The target is the growth inhibitor PemK from Acetobacteraceae, though the sequence here may be just one domain of it. The site combines a patch of strands, a neighbouring helix and the loop that follows that helix.

Target sequence: PLPDPEPGLVISYEFLWSHEADDGQDRGNKIRPALILLVTTENHEKTVWVSPITHTEPNNEIDGVEIPERVRNFLGLDNKRQWIIVNEINSFRWPGIDVYPLVYSSGTYEYGTIPPKLFDIVKNAQSQNSINPIQRNEIR

The starting design, a 64-residue minibinder: MSYATKKRIRKLKKNIEGRQFLIKAVKKEIRQSKGGSSTSLKKWLKLLKKQLDKLKKQLEEAEQ

The two are predicted to dock like this:
């Protein structure tokens, strides 16, 4: 079943990168882990804001926060180097049509929650970056 | 005003707008949250506001 969304939770999500949106796409090319940064509630509906996790090292160090190996292991991510990219954000109403179950589906949509110390580093890095959130479509 | 200066001003304005949007969202979450979880959000809000002030000063300087 879908979890209740919370800041710090990593979900399986078809993230739409800014360059993909600029090319005219309304869907991301790939389902990937994505970190929930924030959850807001209005009229009993939740809006979720996520940043993507990628194996691609960011060109500028300030654009991403590397996930330590012990955290990757805890979350069940693969054991290659991975970064949370803090200057890319999608927002969507929960539950979103771009949220997908994990690869070997057992009805699970989330990897787990990152440690608070790592999340603080993410928020600090994000605060120093430009922000252009992409609001995702509710239907297709 | 030079092209480079105009381009810098446009980027600053866009960054300021985006940060203000996120600040509003974080403030909303703080109002809706209870207890200790708001401490982390308040810290984040403080960082966002600090950077917003910095960007506004940069914009003011660039427009002079």
């Amino acid at each position: 079943p879908l979890p209740d969304p919370e800041p710090g939770l990593v979900i399986s999500y078809e993230f739409l990168w800014s360059h993909e949106a600029d090319d005219g796409q309304d869907r991301g090319n790939k389902i990937r882990p994505a970190l929930i940064l924030l959850v807001t509630t209005e009229n009993h509906e939740k809006t979720v804001w996520v940043s993507p996790i990628t194996h691609t090292e960011p060109n500028n160090e300030i654009d991403g926060v590397e996930i330590p190996e012990r955290v990757r292991n805890f979350l069940g991510l693969d054991n290659k180097r991975q970064w949370i990219i803090v200057n890319e954000i999608n927002s969507f109403r929960w539950p979103g049509i771009d949220v997908y179950p994990l690869v070997y589906s057992s009805g699970t949509y989330e990897y787990g929650t990152i440690p608070p110390k790592l999340f603080d580093i993410v928020k600090n890095a994000q605060s120093q970056n430009s922000i252009n959130p992409i609001q995702r479509n509710e239907i297709r | 005003m030079s092209y480079a200066t105009k381009k810098r001003i446009r980027k600053l304005k866009k960054n300021i707008e985006g940060r203000q949007f996120l600040i509003k969202a974080v403030k909303k979450e703080i109002r809706q949250s209870k207890g200790g979880s708001s401490t982390s959000l308040k810290k984040w809000l403080k960082l966002l506001k600090k950077q917003l002030d910095k960007l506004k000063k940069q914009l003011e300087e660039a427009e002079q």

All structures are computed, and every verdict on binding is a prediction drawn from a modelled interface, not a measurement.

The binder's first helix sets Phe21, Leu22 and Ala25 against target Trp49, and Val26 and Glu29 against target Leu38. Its second helix follows the target's helix, where binder Ser40, Trp44, Leu47, Leu48 and Gln51 meet the stretch from Lys123 to Gln128.

The first variant combines K14L and L22A, and predicted affinity falls sharply. Binder Lys14 only grazes target Asn132, whereas Leu22 rests against target Trp49 and Ile131. The variant cannot be placed reliably. Lost hydrophobic bulk at 22 is the likelier cause, though the replacements are not tested apart.

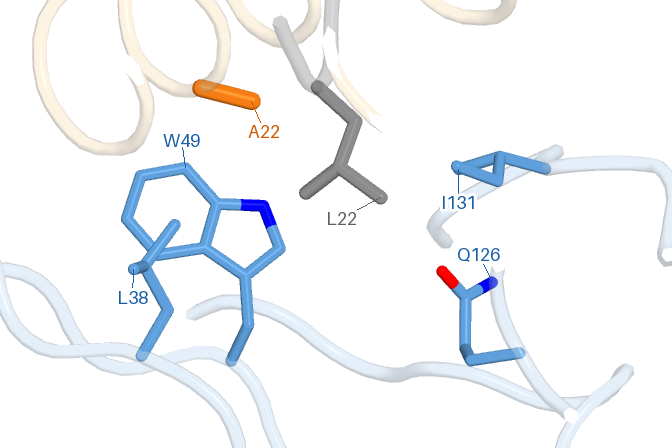
L22A near target Leu38, Trp49 and Ile131, with the old side chain gray, the new one orange and target residues blue. Throughout, dashed lines are the polar contacts of just the one model drawn; the text goes by what most predictions agree on, which may be fewer bonds.

With S40W and W44D, the binder is much less likely to bind, by the model. Binder Ser40 and Trp44 both hydrogen-bond to target Lys123, and the tryptophan also lies against that lysine and bonds to target Gln126. No dependable complex emerges, which suggests that a ring one turn away cannot make up for losing the one at 44.

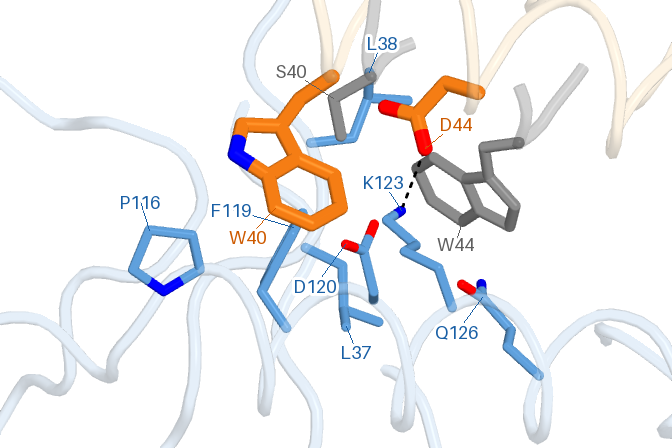
W44D and S40W beside target Leu37, Asp120, Lys123 and Gln126.

W44I alone sends computed binding far down and leaves the binder's position uncertain. Isoleucine is hydrophobic, but has neither the indole's broad face nor its hydrogen-bond donor. Greasiness alone appears insufficient beside target Lys123 and Gln126.

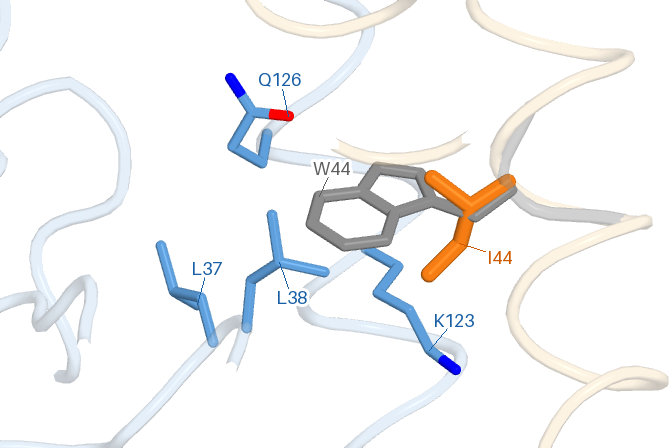
W44I laid onto the earlier pose, with target Leu37, Leu38, Lys123 and Gln126.

The pair A25K and S40K is predicted to weaken binding. Binder Ala25 sits against target Trp49, where a long, charged side chain may not fit, while Lys40 would bring a positive charge up to target Lys123. Either could hurt, and there is no trustworthy structure to decide between them.

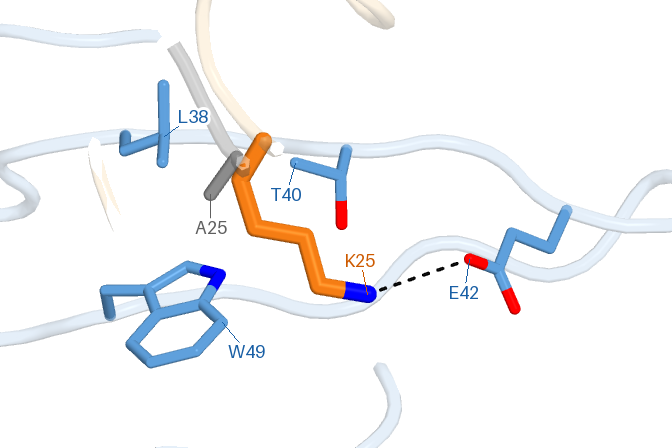
A25K among target Leu38, Thr40, Glu42 and Trp49.

Next come G18N and R19I, and predicted affinity rises. Binder Gly18 hardly reaches target Ile131, but Asn18 hydrogen-bonds to its backbone and nestles against both it and target Pro133. Binder Arg19 gives up bonds to the backbone of target Ser127 and Asn129, and Ile19 merely brushes the latter. The contacts point to the asparagine as the useful change, without isolating it. Both replacements carry forward in what is now the current lead.

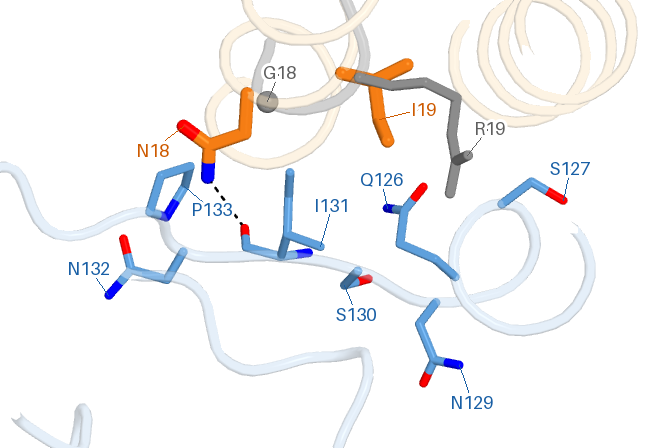
G18N and R19I along target Ser127, Asn129, Ile131 and Pro133.

Computed binding goes down when F21I and L22F are added. Binder Phe22 keeps the leucine's partners, target Trp49 and Ile131, and adds target Leu38 and Ile89. Ile21, however, loses the contact that Phe21 makes with Trp49. Elsewhere, binder Asn18 gains a hydrogen bond to target Asn132, while those from binder Ser40 to target Lys123 and binder Trp44 to target Gln126 disappear. The losses seem to outweigh the gains.

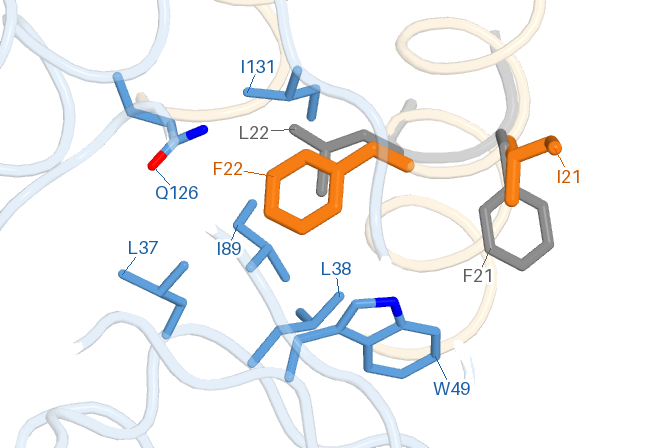
F21I and L22F with target Leu38, Trp49, Ile89 and Ile131.

M1H leaves predicted affinity about where it is. Neither side chain at the binder's N-terminus makes lasting contact with the target, so this is unsurprising, and Met1 stays.

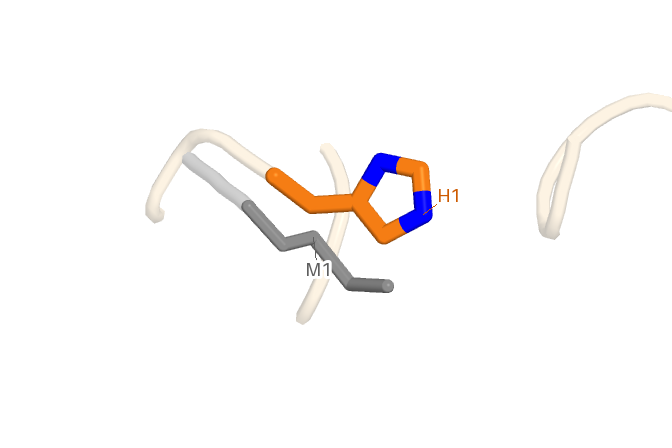
M1H, with the old binder laid onto the new pose and no target residue near enough to draw.

A variant carrying L22K and Q51L is far less likely to bind, by the model, and finds no convincing placement. Binder Gln51 only skims target Ser127 and Gln128 in the current lead. Suspicion therefore falls mainly on Lys22, which would put a charge against target Trp49 and Ile131, where little could repay the cost of stripping away its water.

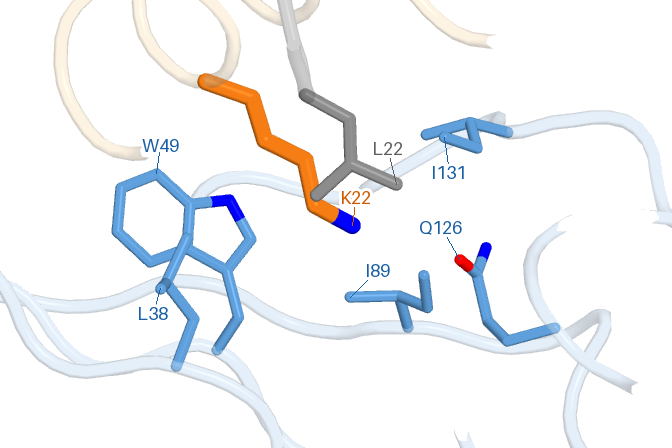
L22K facing target Leu38, Trp49, Ile89 and Ile131.

E29W brings a steep fall in predicted affinity. Binder Glu29 leans on target Leu38, and a hydrophobic replacement might seem a natural partner for leucine. Yet the modelled complex becomes unreliable, perhaps because an indole is too large for the space over this strand.

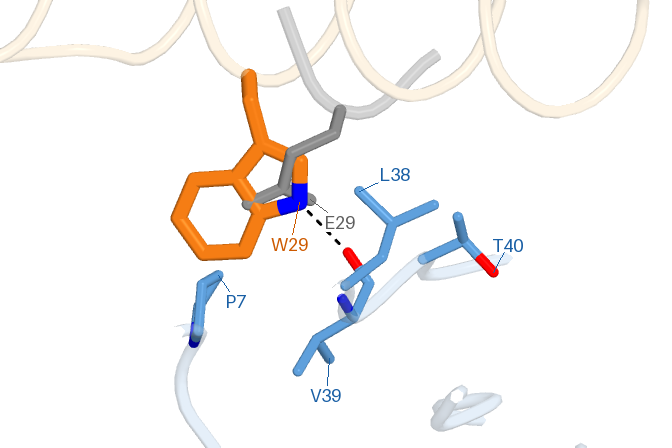
E29W near target Pro7, Leu38, Val39 and Thr40.

Together, N15L, A25F and Q51D are predicted to weaken binding greatly. In the current lead, binder Asn15 touches target Ser130, Ala25 touches target Trp49, and Gln51 lies at the edge of contact. A phenyl ring in place of a methyl could crowd Trp49, but with three changes and no credible pose, that remains a guess.

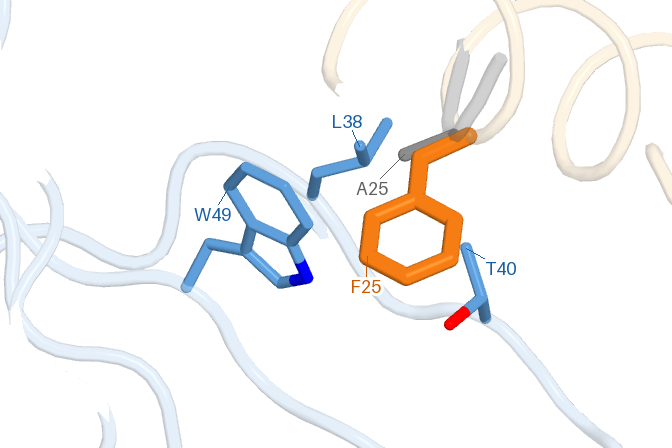
A25F laid onto the earlier pose, beside target Leu38, Thr40 and Trp49.

With three tyrosines, A25Y, Q32Y and L47Y, computed binding drops a long way. Besides binder Ala25, this variant replaces Gln32, which hydrogen-bonds to the backbone of target Thr41, and Leu47, which lies against target Asn124 and Ser127. Its docking is uncertain, but large rings on both helices may hold the surfaces apart.

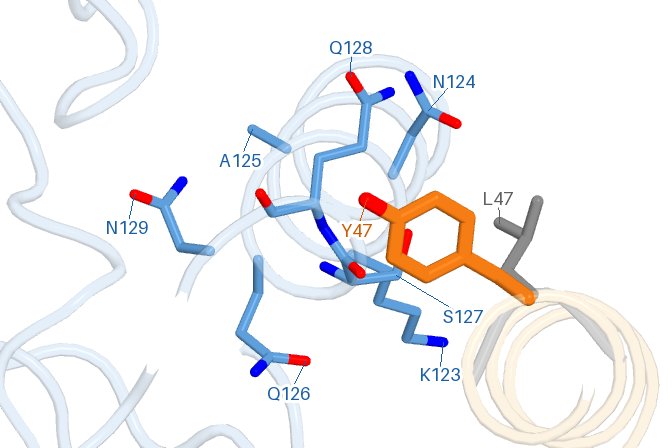
L47Y laid onto the earlier pose, along target Lys123 to Asn129.

K28P makes the design less likely to bind, by the model. Binder Lys28 lies across target Thr40 and forms a salt bridge with target Glu42. Proline removes the charge and, lacking a backbone NH, tends to disrupt a helix, which may be why no clear binding mode appears.

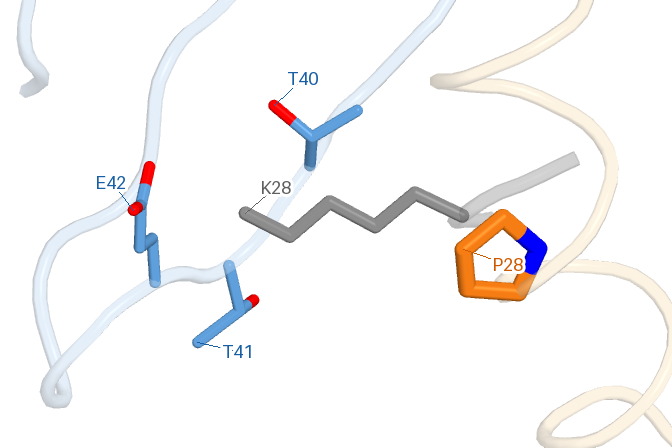
K28P next to target Thr40, Thr41 and Glu42.

At the same position, K28L leaves computed binding essentially unchanged. Leucine keeps the contact with target Thr40 and loses the salt bridge, while binder Glu29 picks up a hydrogen bond to the backbone of target Val39. The bridge thus looks dispensable, and proline's cost more probably lies in the backbone. The current lead keeps Lys28.

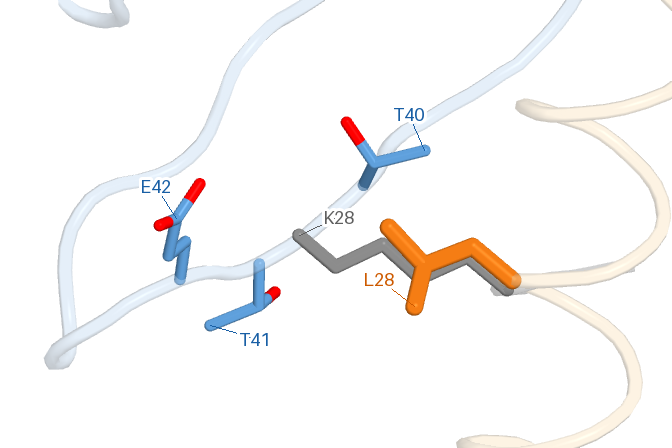
K28L next to target Thr40, Thr41 and Glu42.

Predicted affinity falls heavily with W44Q. Glutamine could in principle replace the hydrogen bond from binder Trp44 to target Gln126, but offers no flat surface to target Lys123, and the binder cannot be positioned with confidence. Taken with the isoleucine and aspartate variants, this suggests that the site needs the indole's combination of size, shape and polarity.

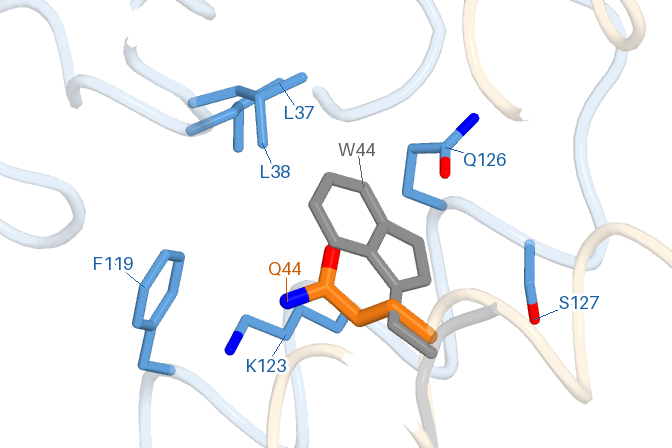
W44Q laid onto the earlier pose, with target Leu37, Phe119, Lys123 and Gln126.

S40V is predicted to strengthen binding greatly. Binder Ser40 hydrogen-bonds to target Asp120 and Lys123, whereas valine makes nonpolar contact with target Lys123 and Asn124. The binder also shifts: its Lys11 forms a salt bridge with target Asp22, its Asn15 meets target Asn132, and its Asn18 switches from the backbone of target Ile131 to that of Pro133. Binder Asn18 and Leu22 both let go of Ile131. Exposed hydrogen bonds compete with water and may be cheap to lose, though the gain could come as much from the repositioning as from local packing. Val40 joins the current lead.

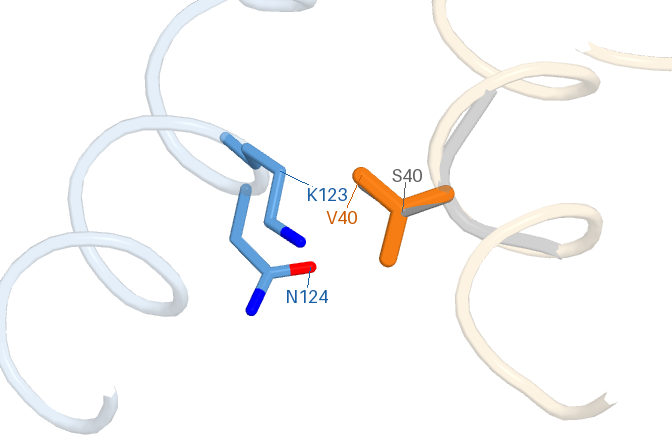
S40V with target Lys123 and Asn124, the old binder laid onto the new pose.

On that background, Y3K, L22F and E29A send computed binding up. Binder position 3 makes no steady contact before or after, and Ala29 still touches target Leu38. Where binder Leu22 meets target Trp49 and Pro133, Phe22 reaches target Leu38, Trp49, Ile89, Gln126 and Ile131. The pose moves again: binder Asn18 returns to Ile131, binder Asn15 leaves target Asn132 to hydrogen-bond with target Ser130, and the Lys11 salt bridge goes. The ring plausibly fills this largely hydrophobic hollow better. Its earlier setback may reflect the accompanying loss of Phe21, although the background also differs. All three replacements are kept.

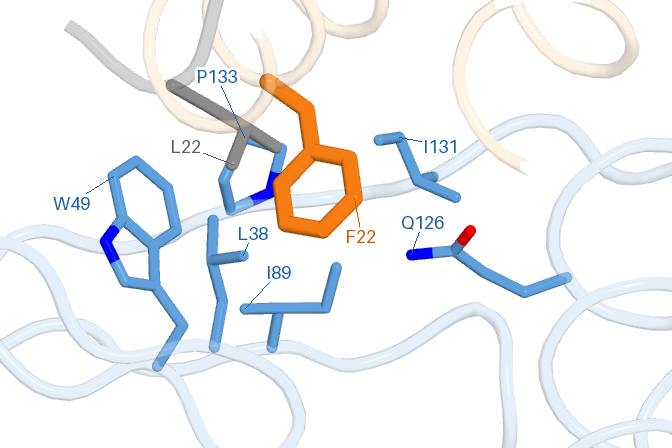
L22F among target Leu38, Trp49, Ile89, Gln126, Ile131 and Pro133.

Combining N15L with V26A makes the binder much less likely to bind, by the model. Leucine cannot make the side-chain hydrogen bond from binder Asn15 to target Ser130, and alanine offers target Leu38 less surface than binder Val26 does. Without a reliable complex, the two effects cannot be separated.

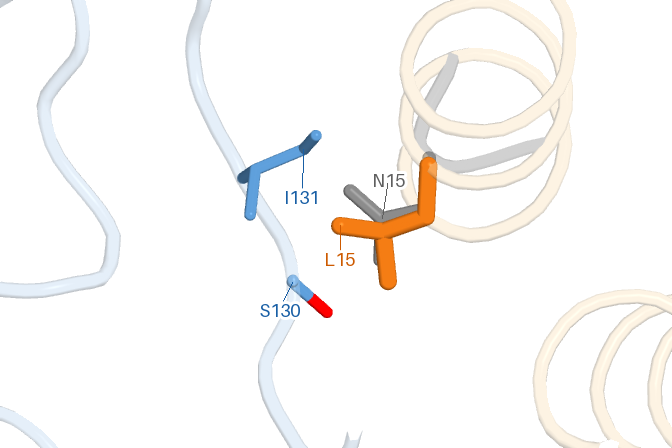
N15L laid onto the earlier pose, beside target Ser130 and Ile131.

With F22L and A29K, predicted affinity falls steeply. Binder Leu22 touches only target Trp49 and Pro133, giving up the ring's wider reach. Binder Lys29 lies along target Leu38 and Thr40 and bonds to the backbone of target Val39. As the pose shifts, binder Lys11 regains its salt bridge, Asn18 trades target Ile131 for bonds to target Pro133 and Gln135, and Asn15 loses its bond to target Ser130. The new polar contacts apparently cannot compensate for the lost packing, though the lysine may carry a cost of its own.

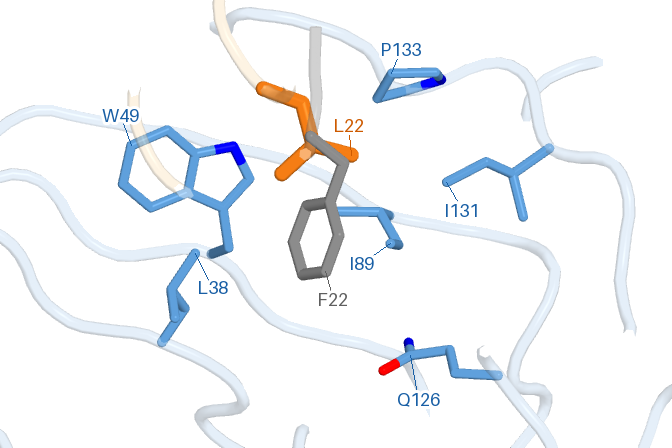
F22L among target Leu38, Trp49, Ile89, Gln126, Ile131 and Pro133.

V40L makes no appreciable difference to computed binding. In the current lead's pose, binder Val40 has only glancing contact with target Lys123, and leucine does no more. The extra carbon seems to find nothing to do, so valine stays.

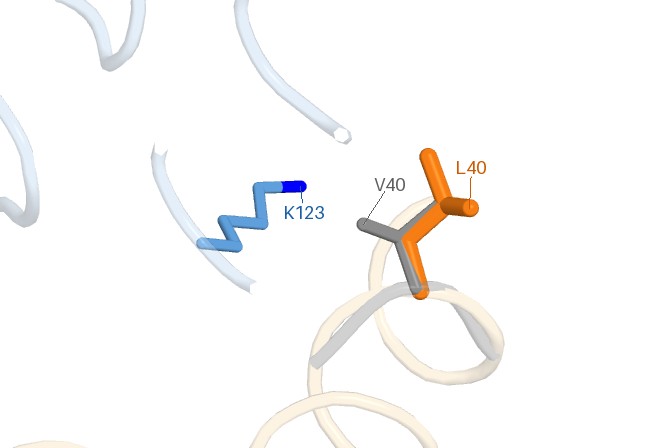
V40L beside target Lys123.

The best design overall is the one completed by Y3K, L22F and E29A, which also inherits G18N, R19I and S40V. Its predicted binding is far stronger than that of the starting design, and its interface is modelled with confidence.

Its sequence: MSKATKKRIRKLKKNIENIQFFIKAVKKAIRQSKGGSSTVLKKWLKLLKKQLDKLKKQLEEAEQ

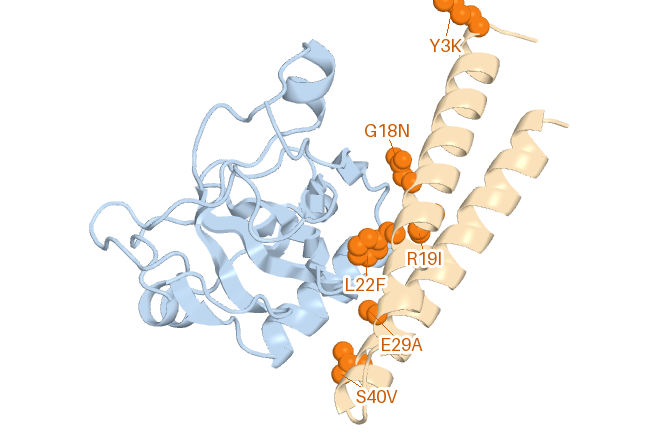
The final complex, with the target pale blue, the binder pale orange and side chains that differ from the start as orange spheres.

The predictions favor aromatic anchors on both binder helices. On the first, Phe21 covers target Trp49 and Pro133, and Phe22 reaches among target Leu38, Trp49, Ile89 and Ile131. On the second, Trp44 lies against target Leu37 and Lys123 and hydrogen-bonds to target Gln126. Compact nonpolar residues, binder Ala25, Val26 and Ala29, suit the strand surface, and valine or leucine suits binder position 40. Around this core, the binder's amides Asn15, Asn18, Gln32 and Gln51 supply hydrogen bonds, mostly to target backbone, while its Leu47 and Leu48 rest on the target helix. Binder position 28 accepts lysine or leucine.

The same predictions argue against replacing Trp44, or putting proline at 28 or tryptophan at 29. Less directly, since the evidence comes from combined replacements, they discourage bulk at 25, a small or charged residue at 22, and the loss of Phe21 or Asn15.